# Reshaping a nanobody against a Desulfobacterales antitoxin

The starting design was a nanobody set against a largely helical patch on the antitoxin subunit of a Desulfobacterales toxin-antitoxin system. Every structure and every shift in binding described here came from computer prediction, with nothing measured at the bench.

Target sequence: MSDLIKENFQKILQSLEMIKKRFETIKTPDDFVLSNEGITLLDSISMRLQVVGELLKKIDKHDNTFLNQYPSIEWQQIMRLRDIISHHYDSIDNEIVFDICTNHITKLETAIREILN

Starting nanobody: QVQLVESGGGLVQPGGSLRLSCAASGFTFSYYDLGWFRQDPGKEREFVAALKSSGDSTAYADSVKGRFTISRDNAKNTLYLQMNNPKPEDTAVYYCARGFQLFPEDLSTGMNYWGQGTQVTVSS

Folding the sequences together gives this model.
């Protein structure tokens, strides 16, 4: 595994840890939009999700066969995170952000740690 | 705003046919897994059919295999369920659903947003 690939996966893990910490106080999708604190967390988590997608695009551009070794992960969906978390026309879909944080972040973190091991 | 609006429900005779539609808006339709679920009063929602976002994988409940066909039209942002040879046990409220998965296992799970439903009644 090249140093560039390893470095970008480590940056992805850092972003996933930030997402987990910021998500700790969110219990429902509505918590993201009912207060200024919730809206701030939604924006900050969404920025981290977009960074994760961009770092994966860098890995794939460097070696376009590397991710194919791990077919159990929907890498294209992760690369599309910017588009997935957006409503059309400038808003963030708090429902999908909540779902990603609840159901996918810890699994993705575990899978990336195994890739790096 | 994310919306899933079902239509096409109604009364159908056994052995006939009915096509359900689900109009989607407020999200990039082609990026999501899509499915149909149904619910009888007082029971839990039951999986009927699902289709991967890639369009190359489908799943059906055993009770509807060979009779129902799920399909999507990305240009129209519309999901369909073609119900051929319906039976009285197919009577239910049918829900359109979308889902997002990073770890593909079973298409019958992971749906996280539903429409309001359309009633299908199969008479004798």
């Amino acid at each position: 595994m090249s140093d560039l690939i390893k470095e970008n996966f480590q940056k992805i893990l850092q972003s996933l840890e930030m997402i987990k910490k910021r998500f700790e106080t969110i219990k429902t999708p509505d918590d993201f939009v009912l207060s200024n604190e919730g809206i701030t967390l939604l924006d900050s988590i969404s920025m981290r999700l977009q960074v994760v997608g961009e770092l994966l695009k860098k890995i794939d551009k460097h070696d376009n066969t590397f991710l194919n070794q791990y077919p159990s992960i929907e890498w294209q969906q992760i690369m599309r995170l910017r588009d997935i978390i957006s409503h059309h026309y400038d808003s963030i879909d708090n429902e999908i952000v909540f779902d990603i944080c609840t159901n996918h972040i810890t699994k993705l973190e575990t899978a990336i740690r195994e890739i790096l091991n | 705003q994310v919306q899933l609006v079902e239509s096409g429900g109604g009364l159908v005779q056994p052995g006939g046919s009915l096509r359900l539609s689900c109009a989607a808006s407020g999200f990039t339709f082609s990026y999501y897994d899509l499915g149909w679920f149904r619910q009888d009063p007082g029971k839990e929602r039951e999986f009927v059919a699902a289709l991967k976002s890639s369009g190359d994988s489908t799943a059906y409940a055993d009770s509807v295999k060979g009779r129902f066909t799920i399909s999507r039209d990305n240009a129209k942002n519309t999901l369909y369920l073609q119900m051929n040879n319906p039976k009285p046990e197919d009577t239910a409220v049918y829900y359109c659903a979308r889902g997002f998965q990073l770890f593909p296992e079973d298409l019958s799970t992971g749906m996280n947003y539903w429409g309001q439903g359309t009633q299908v009644t199969v008479s004798s």

Residues are numbered sequentially along each chain, without an antibody numbering scheme. The nanobody's CDR1 loop lay along target residues from Q77 to H88, while K52 in CDR2 formed a salt bridge with target E74. In CDR3, F100, L102 and F103 met a run of hydrophobic target side chains, including I73, I78, I84, I96, I100 and L108. Nearby, the nanobody's R98 paired with target D93.

In each round, a script made changes to the parent sequence, meaning the best design up to that point.

## Round 1: Y32I/N112T

Y32 in CDR1 had hydrogen-bonded to the backbone of target I84 and rested against I96. N112 in CDR3 had hydrogen-bonded to target D99. With isoleucine and threonine in their places, predicted binding was weaker.

I32 only grazed its two neighbors, and T112 lost the bond to D99. Both replacements branch close to the backbone and probably lacked the reach of the originals.

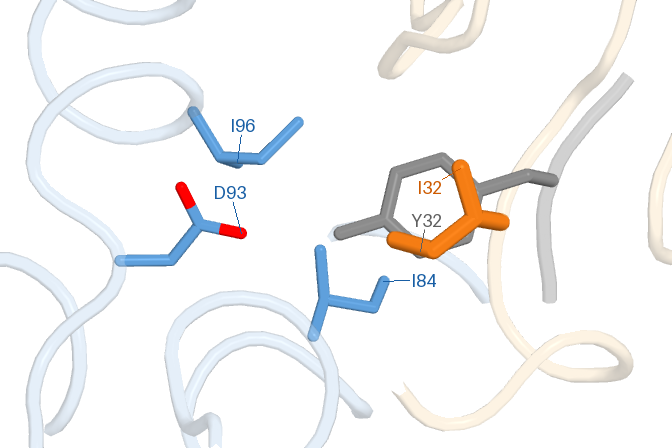
Y32I beside target I84, D93 and I96, with the old side chain in gray, the new one in orange and target residues in blue. The close-ups each come from a single predicted structure, whose polar contacts are dashed; the text counts only contacts that most of the models share.

## Round 2: S53W/P104K

S53 in CDR2 had just brushed target Q77, and P104 in CDR3 had sat against target S72 and E74. Predicted affinity rose, and S53W/P104K became the parent sequence.

W53 spread its large ring over target Q76 and Q77. K104 hydrogen-bonded to the backbone of target P71 and made a backbone-to-backbone bond with S72. Unlike proline, lysine has a backbone NH to donate, which may have helped it pair with this target loop. Either change could have supplied the gain.

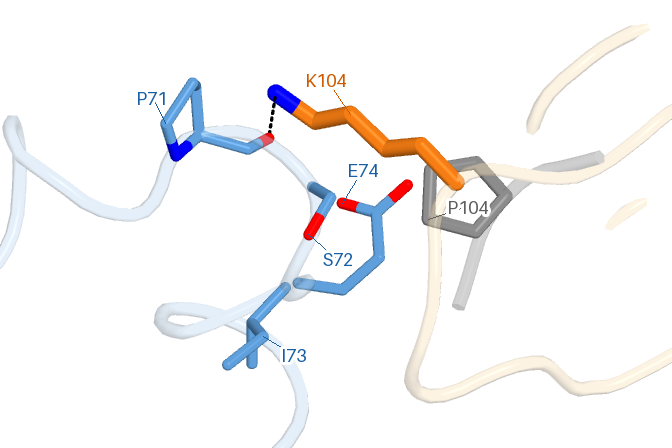
P104K with target P71, S72, I73 and E74.

## Round 3: K52I/L102F

K52 had supplied the salt bridge to target E74. L102 had bonded to the backbone of that same residue while touching target I78 and H104. This pair was predicted to be harmful.

F102 kept the backbone bond and also reached target L81, I100 and L108, but I52 made no lasting contact, and CDR1 lost backbone bonds to target H87 and Q77. The extra hydrophobic contact may not have repaid the missing salt bridge, or the ring may have nudged the nanobody out of place.

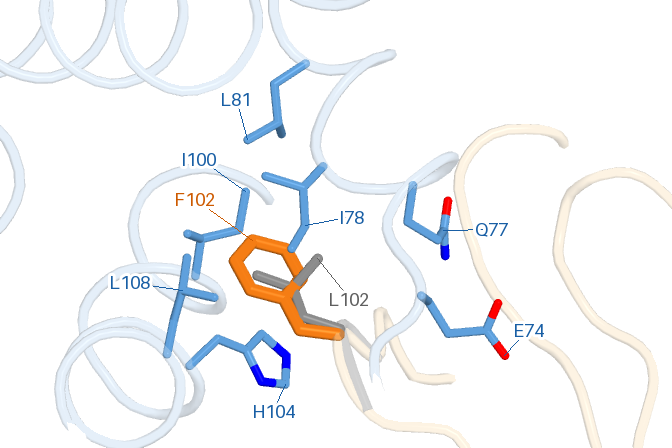
L102F among target E74, Q77, I78, L81, I100, H104 and L108.

## Round 4: G26L/Y31T

Both CDR1 residues had made backbone hydrogen bonds, G26 to target H87 and Y31 to target Q77. Y31 had also covered target R80, D83 and I84. Predicted binding stayed about the same, and the parent sequence was retained.

Both backbone bonds survived. T31 kept only I84 of the tyrosine's three side-chain neighbors, while L26 added contact with target H88. Elsewhere, the nanobody's S30 bonded to target R80 and R98 lost its salt bridge, so gains and losses may have canceled.

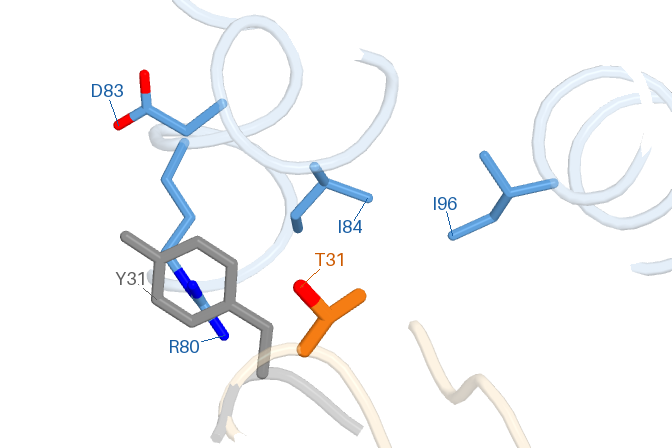
Y31T next to target R80, D83, I84 and I96.

## Round 5: F103Y/E105Y

In CDR3, F103 had nestled among target I73, K107, L108 and A111, and E105 had formed a salt bridge with K107. With tyrosine at both positions, predicted affinity fell.

Y103 hydrogen-bonded to K107 but left the hydrophobic residues, and Y105 found no stable partner. A hydroxyl is costly to bury, which could explain the ring's withdrawal, and losing the charge pair may have added to the penalty.

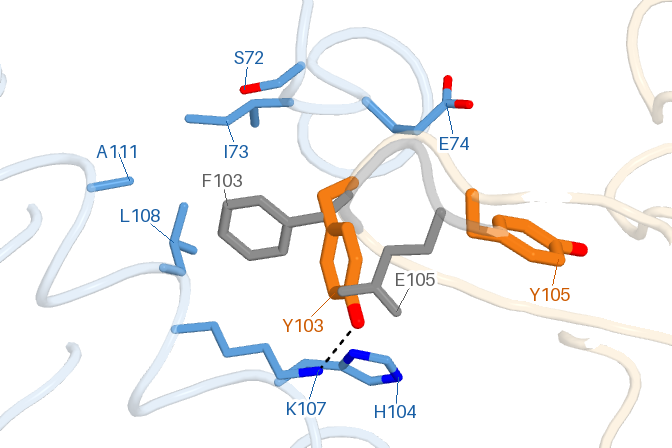
F103Y/E105Y near target I73, K107, L108 and A111.

## Round 6: Y32E/F103Q

Y32 had leaned on target I96, and F103 on the patch around target I73 and L108. Exchanging these rings for glutamate and glutamine made predicted binding much weaker.

The variant could not be placed on the target with confidence, so its contacts are unknown. Putting polar groups against two hydrophobic spots at once is a plausible cause.

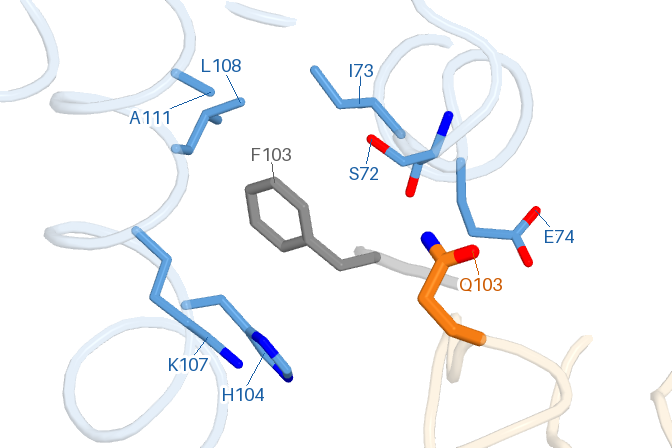
F103Q, laid onto the earlier design's pose, with target I73, K107, L108 and A111.

## Round 7: Q101S/F103V

Q101 in CDR3 had only skimmed target E74, Q77 and H104, whereas F103 had lain against target I73, K107, L108 and A111. Shrinking both was predicted to be helpful, and the two changes joined the parent sequence.

S101 remained marginal, V103 touched only K107, and the nanobody's W53 gained a hydrogen bond to target E74. These contacts do not readily explain the improvement, but they suggest that a ring at 103 was dispensable.

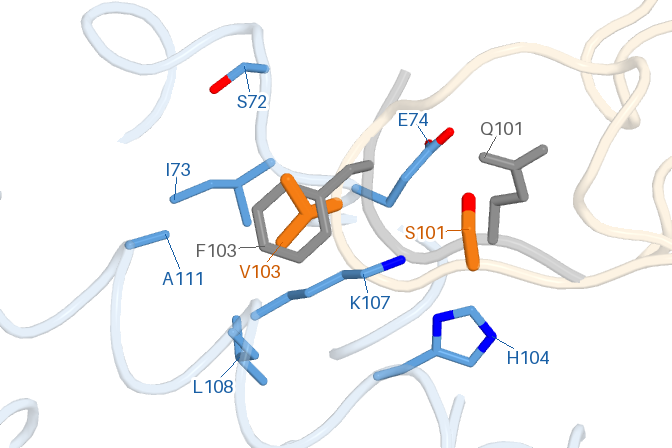
Q101S/F103V with target S72, I73, E74, H104, K107, L108 and A111.

## Round 8: Y32F/Y113F

Each change removed a tyrosine hydroxyl. Y32 had bonded to the backbone of target I84 and touched I96, while Y113 in CDR3 had no consistent target contact. Predicted binding was stronger, and both were carried forward.

F32 gave up the hydrogen bond and settled against I84 and I96. F113 met target E95, and the framework residue V2 reached target H87. A wholly nonpolar ring may simply have suited the two isoleucines better.

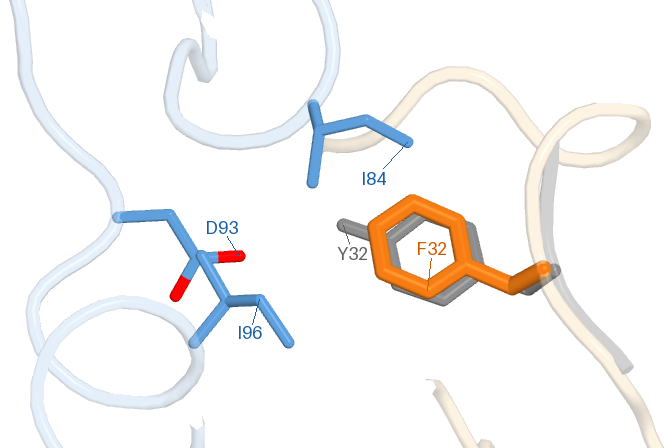
Y32F beside target I84, D93 and I96.

## Round 9: K104G/F113Y

The nanobody's K104 had bonded to target P71 and S72 and lain along E74, and F113 had touched target E95. Predicted affinity dropped with this pair.

G104 retained only the backbone bond to S72, while Y113 still met E95. That points toward the missing lysine side chain, although glycine could also have loosened the loop.

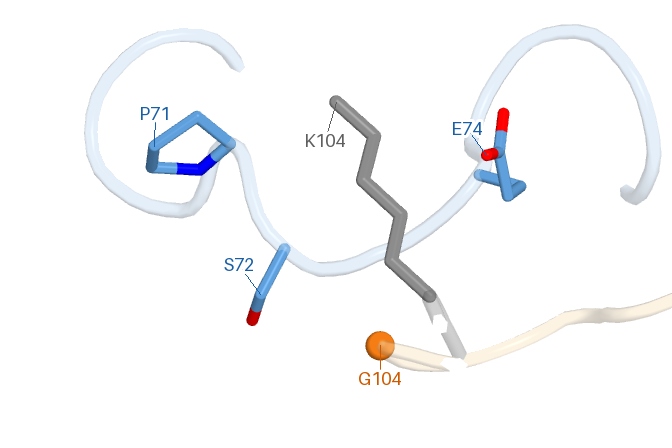
K104G with target P71, S72 and E74.

## Round 10: W53R/F100L

W53 had covered target Q76, Q77 and R80. The nanobody's F100 had sat among target Q77, I84, I96 and I100, with a backbone bond to target H104. The variant was predicted to bind more weakly.

L100 kept all of those contacts except Q77. R53 gained a salt bridge to target E74 and a hydrogen bond to Q77, but brought its positive charge close to target R80. Repulsion there, along with the loss of ring surface, may have outweighed the new bonds.

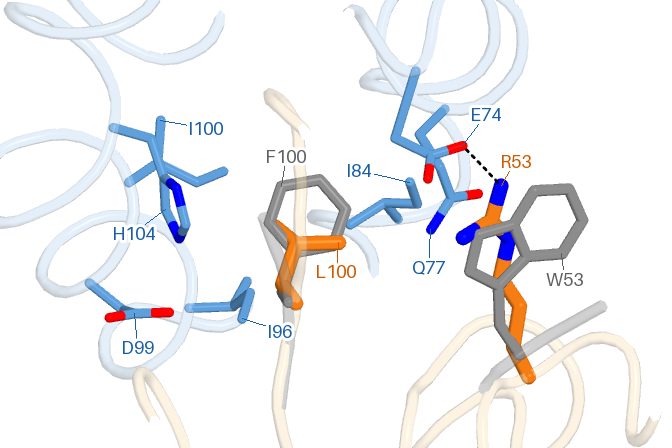
W53R/F100L with target E74, Q77, I84, I96, I100 and H104.

## Round 11: L34M/F113Y

L34 in CDR1 had made no regular contact with the target, and F113 had rested on target E95. The changes were predicted to be harmless but brought no clear gain, so the parent sequence stood.

M34 stayed off the interface, and Y113 touched E95 only lightly. Since tyrosine was tolerated here, Y32F looks the likelier source of the gain in round 8, and K104G of the loss in round 9.

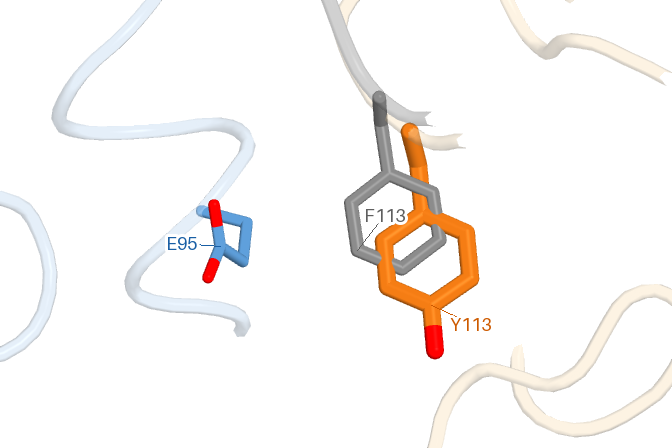
F113Y next to target E95.

## Round 12: W53R/T109S

W53, which had spanned target Q76, Q77 and R80, again became arginine. T109 in CDR3 had no persistent target partner. Predicted affinity fell sharply.

R53 once more paired with target E74 while crowding R80, and S109 stayed clear of the target. Two losses sharing W53R cast suspicion on the arginine, though the contacts do not explain why this one was larger.

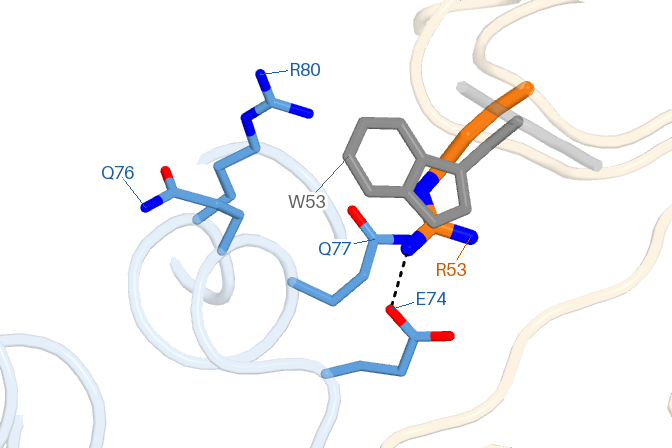
W53R among target E74, Q76, Q77 and R80.

## Round 13: F32R/L102V

F32 had lain against target I84 and I96. L102 had contacted target I78, H104 and L108, besides its backbone bond to E74. This combination was predicted to be very harmful.

R32 still touched both isoleucines and bonded to the I84 backbone, and V102 even added target I73 and K107 to its neighbors. Burying a charge beside isoleucines may have been costly, and valine may have filled its site less snugly despite touching more residues.

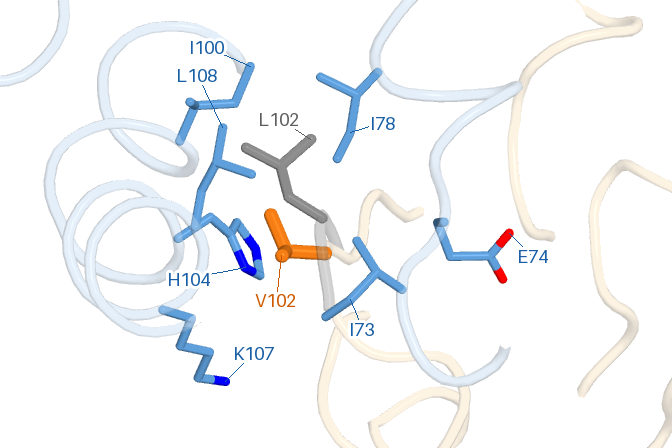
L102V with target I73, E74, I78, I100, H104, K107 and L108.

## Round 14: Y31W/L102E

Y31 had covered target R80, D83 and I84, and L102 had occupied the site lined by target I78, H104 and L108. Predicted binding was far weaker.

W31 lost I84. E102 hydrogen-bonded to target H104 but left L108, and the nanobody's E105 lost its salt bridge to target K107. A carboxylate gives up favorable contact with water when it enters a greasy site, which makes E102 a reasonable suspect, though the bulkier W31 may have contributed.

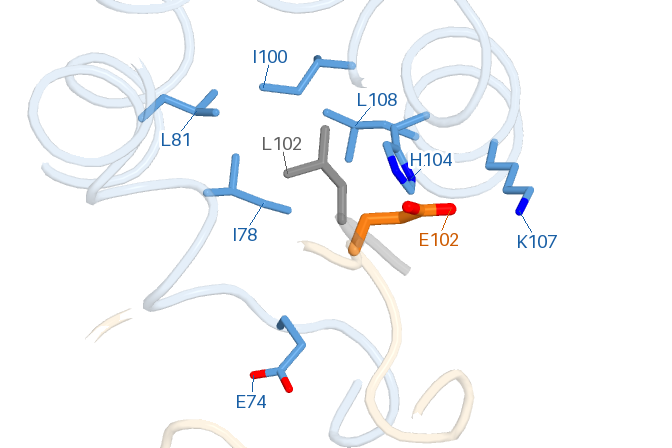
L102E with target E74, I78, L81, I100, H104, K107 and L108.

## Round 15: F32M/F100Q

The nanobody's F32 and F100 had shared target I84 and I96, with F100 also reaching target Q77 and I100. Replacing both rings lowered predicted affinity.

M32 kept both neighbors. Q100 hydrogen-bonded to target D99, but held on to only I96 and lost the backbone bond to target H104. One polar contact was probably a poor trade for covering the isoleucine cluster.

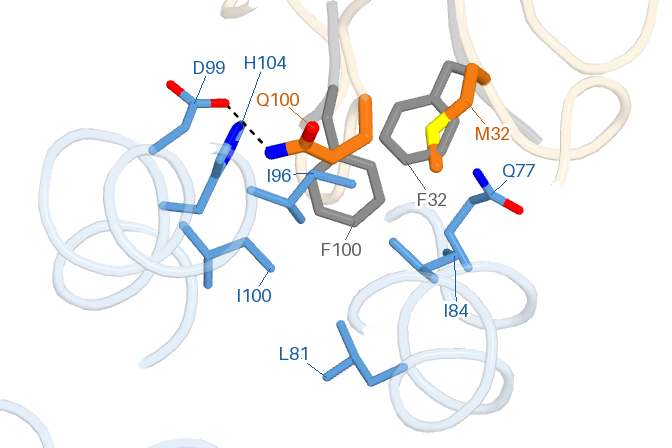
F32M/F100Q with target Q77, L81, I84, I96, D99, I100 and H104.

## Round 16: Y31S/W53S

Y31 and W53 had together covered target Q76, Q77, R80, D83 and I84. With serine at both positions, predicted binding was substantially weaker.

Each serine managed only a hydrogen bond to Q77, and the nanobody's V2 and G26 both lost target H87. Removing the two rings together probably left too little surface against this helix.

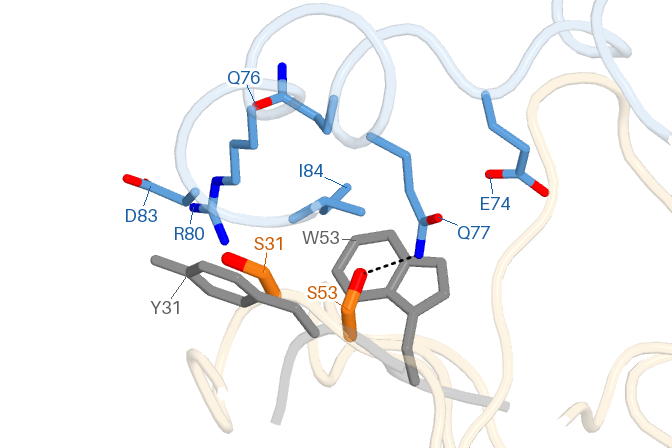
Y31S/W53S with target E74, Q76, Q77, R80, D83 and I84.

## What this target wants from a binder

The best design emerged in round 8 and carried Y32F/S53W/Q101S/F103V/P104K/Y113F. Its interface was modeled with confidence, and its predicted binding was much stronger than the starting design's.

Final nanobody: QVQLVESGGGLVQPGGSLRLSCAASGFTFSYFDLGWFRQDPGKEREFVAALKWSGDSTAYADSVKGRFTISRDNAKNTLYLQMNNPKPEDTAVYYCARGFSLVKEDLSTGMNFWGQGTQVTVSS

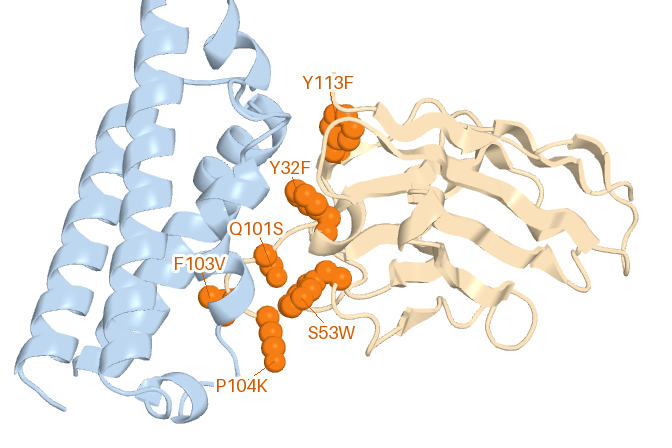
The whole final complex, with the target in pale blue, the nanobody in pale orange and the side chains that differ from the start as orange spheres.

Because changes always came in pairs, preferences at single positions remain inferences. The predictions favored a hydrophobic center, with the nanobody's F32 and F100 over target I84 and I96, and L102 against target I78 and L108. Every variant with a charge or an amide at these positions fared worse, as did those with other aliphatic residues there or a ring at 102.

Around that center, the predictions favored tryptophan at nanobody position 53 over target Q76, Q77 and R80, and lysine at 104 along the target's P71 to E74 loop. Small residues served at 101 and 103, position 113 accepted phenylalanine or tyrosine, and Y31 could become threonine when accompanied by G26L. The best design also kept polar links from K52, R98, E105 and N112 to target E74, D93, K107 and D99, respectively.

The predictions argued against placing arginine beside target R80, stripping the rings from 31 and 53 together, or trading hydrophobic cover for an extra hydrogen bond.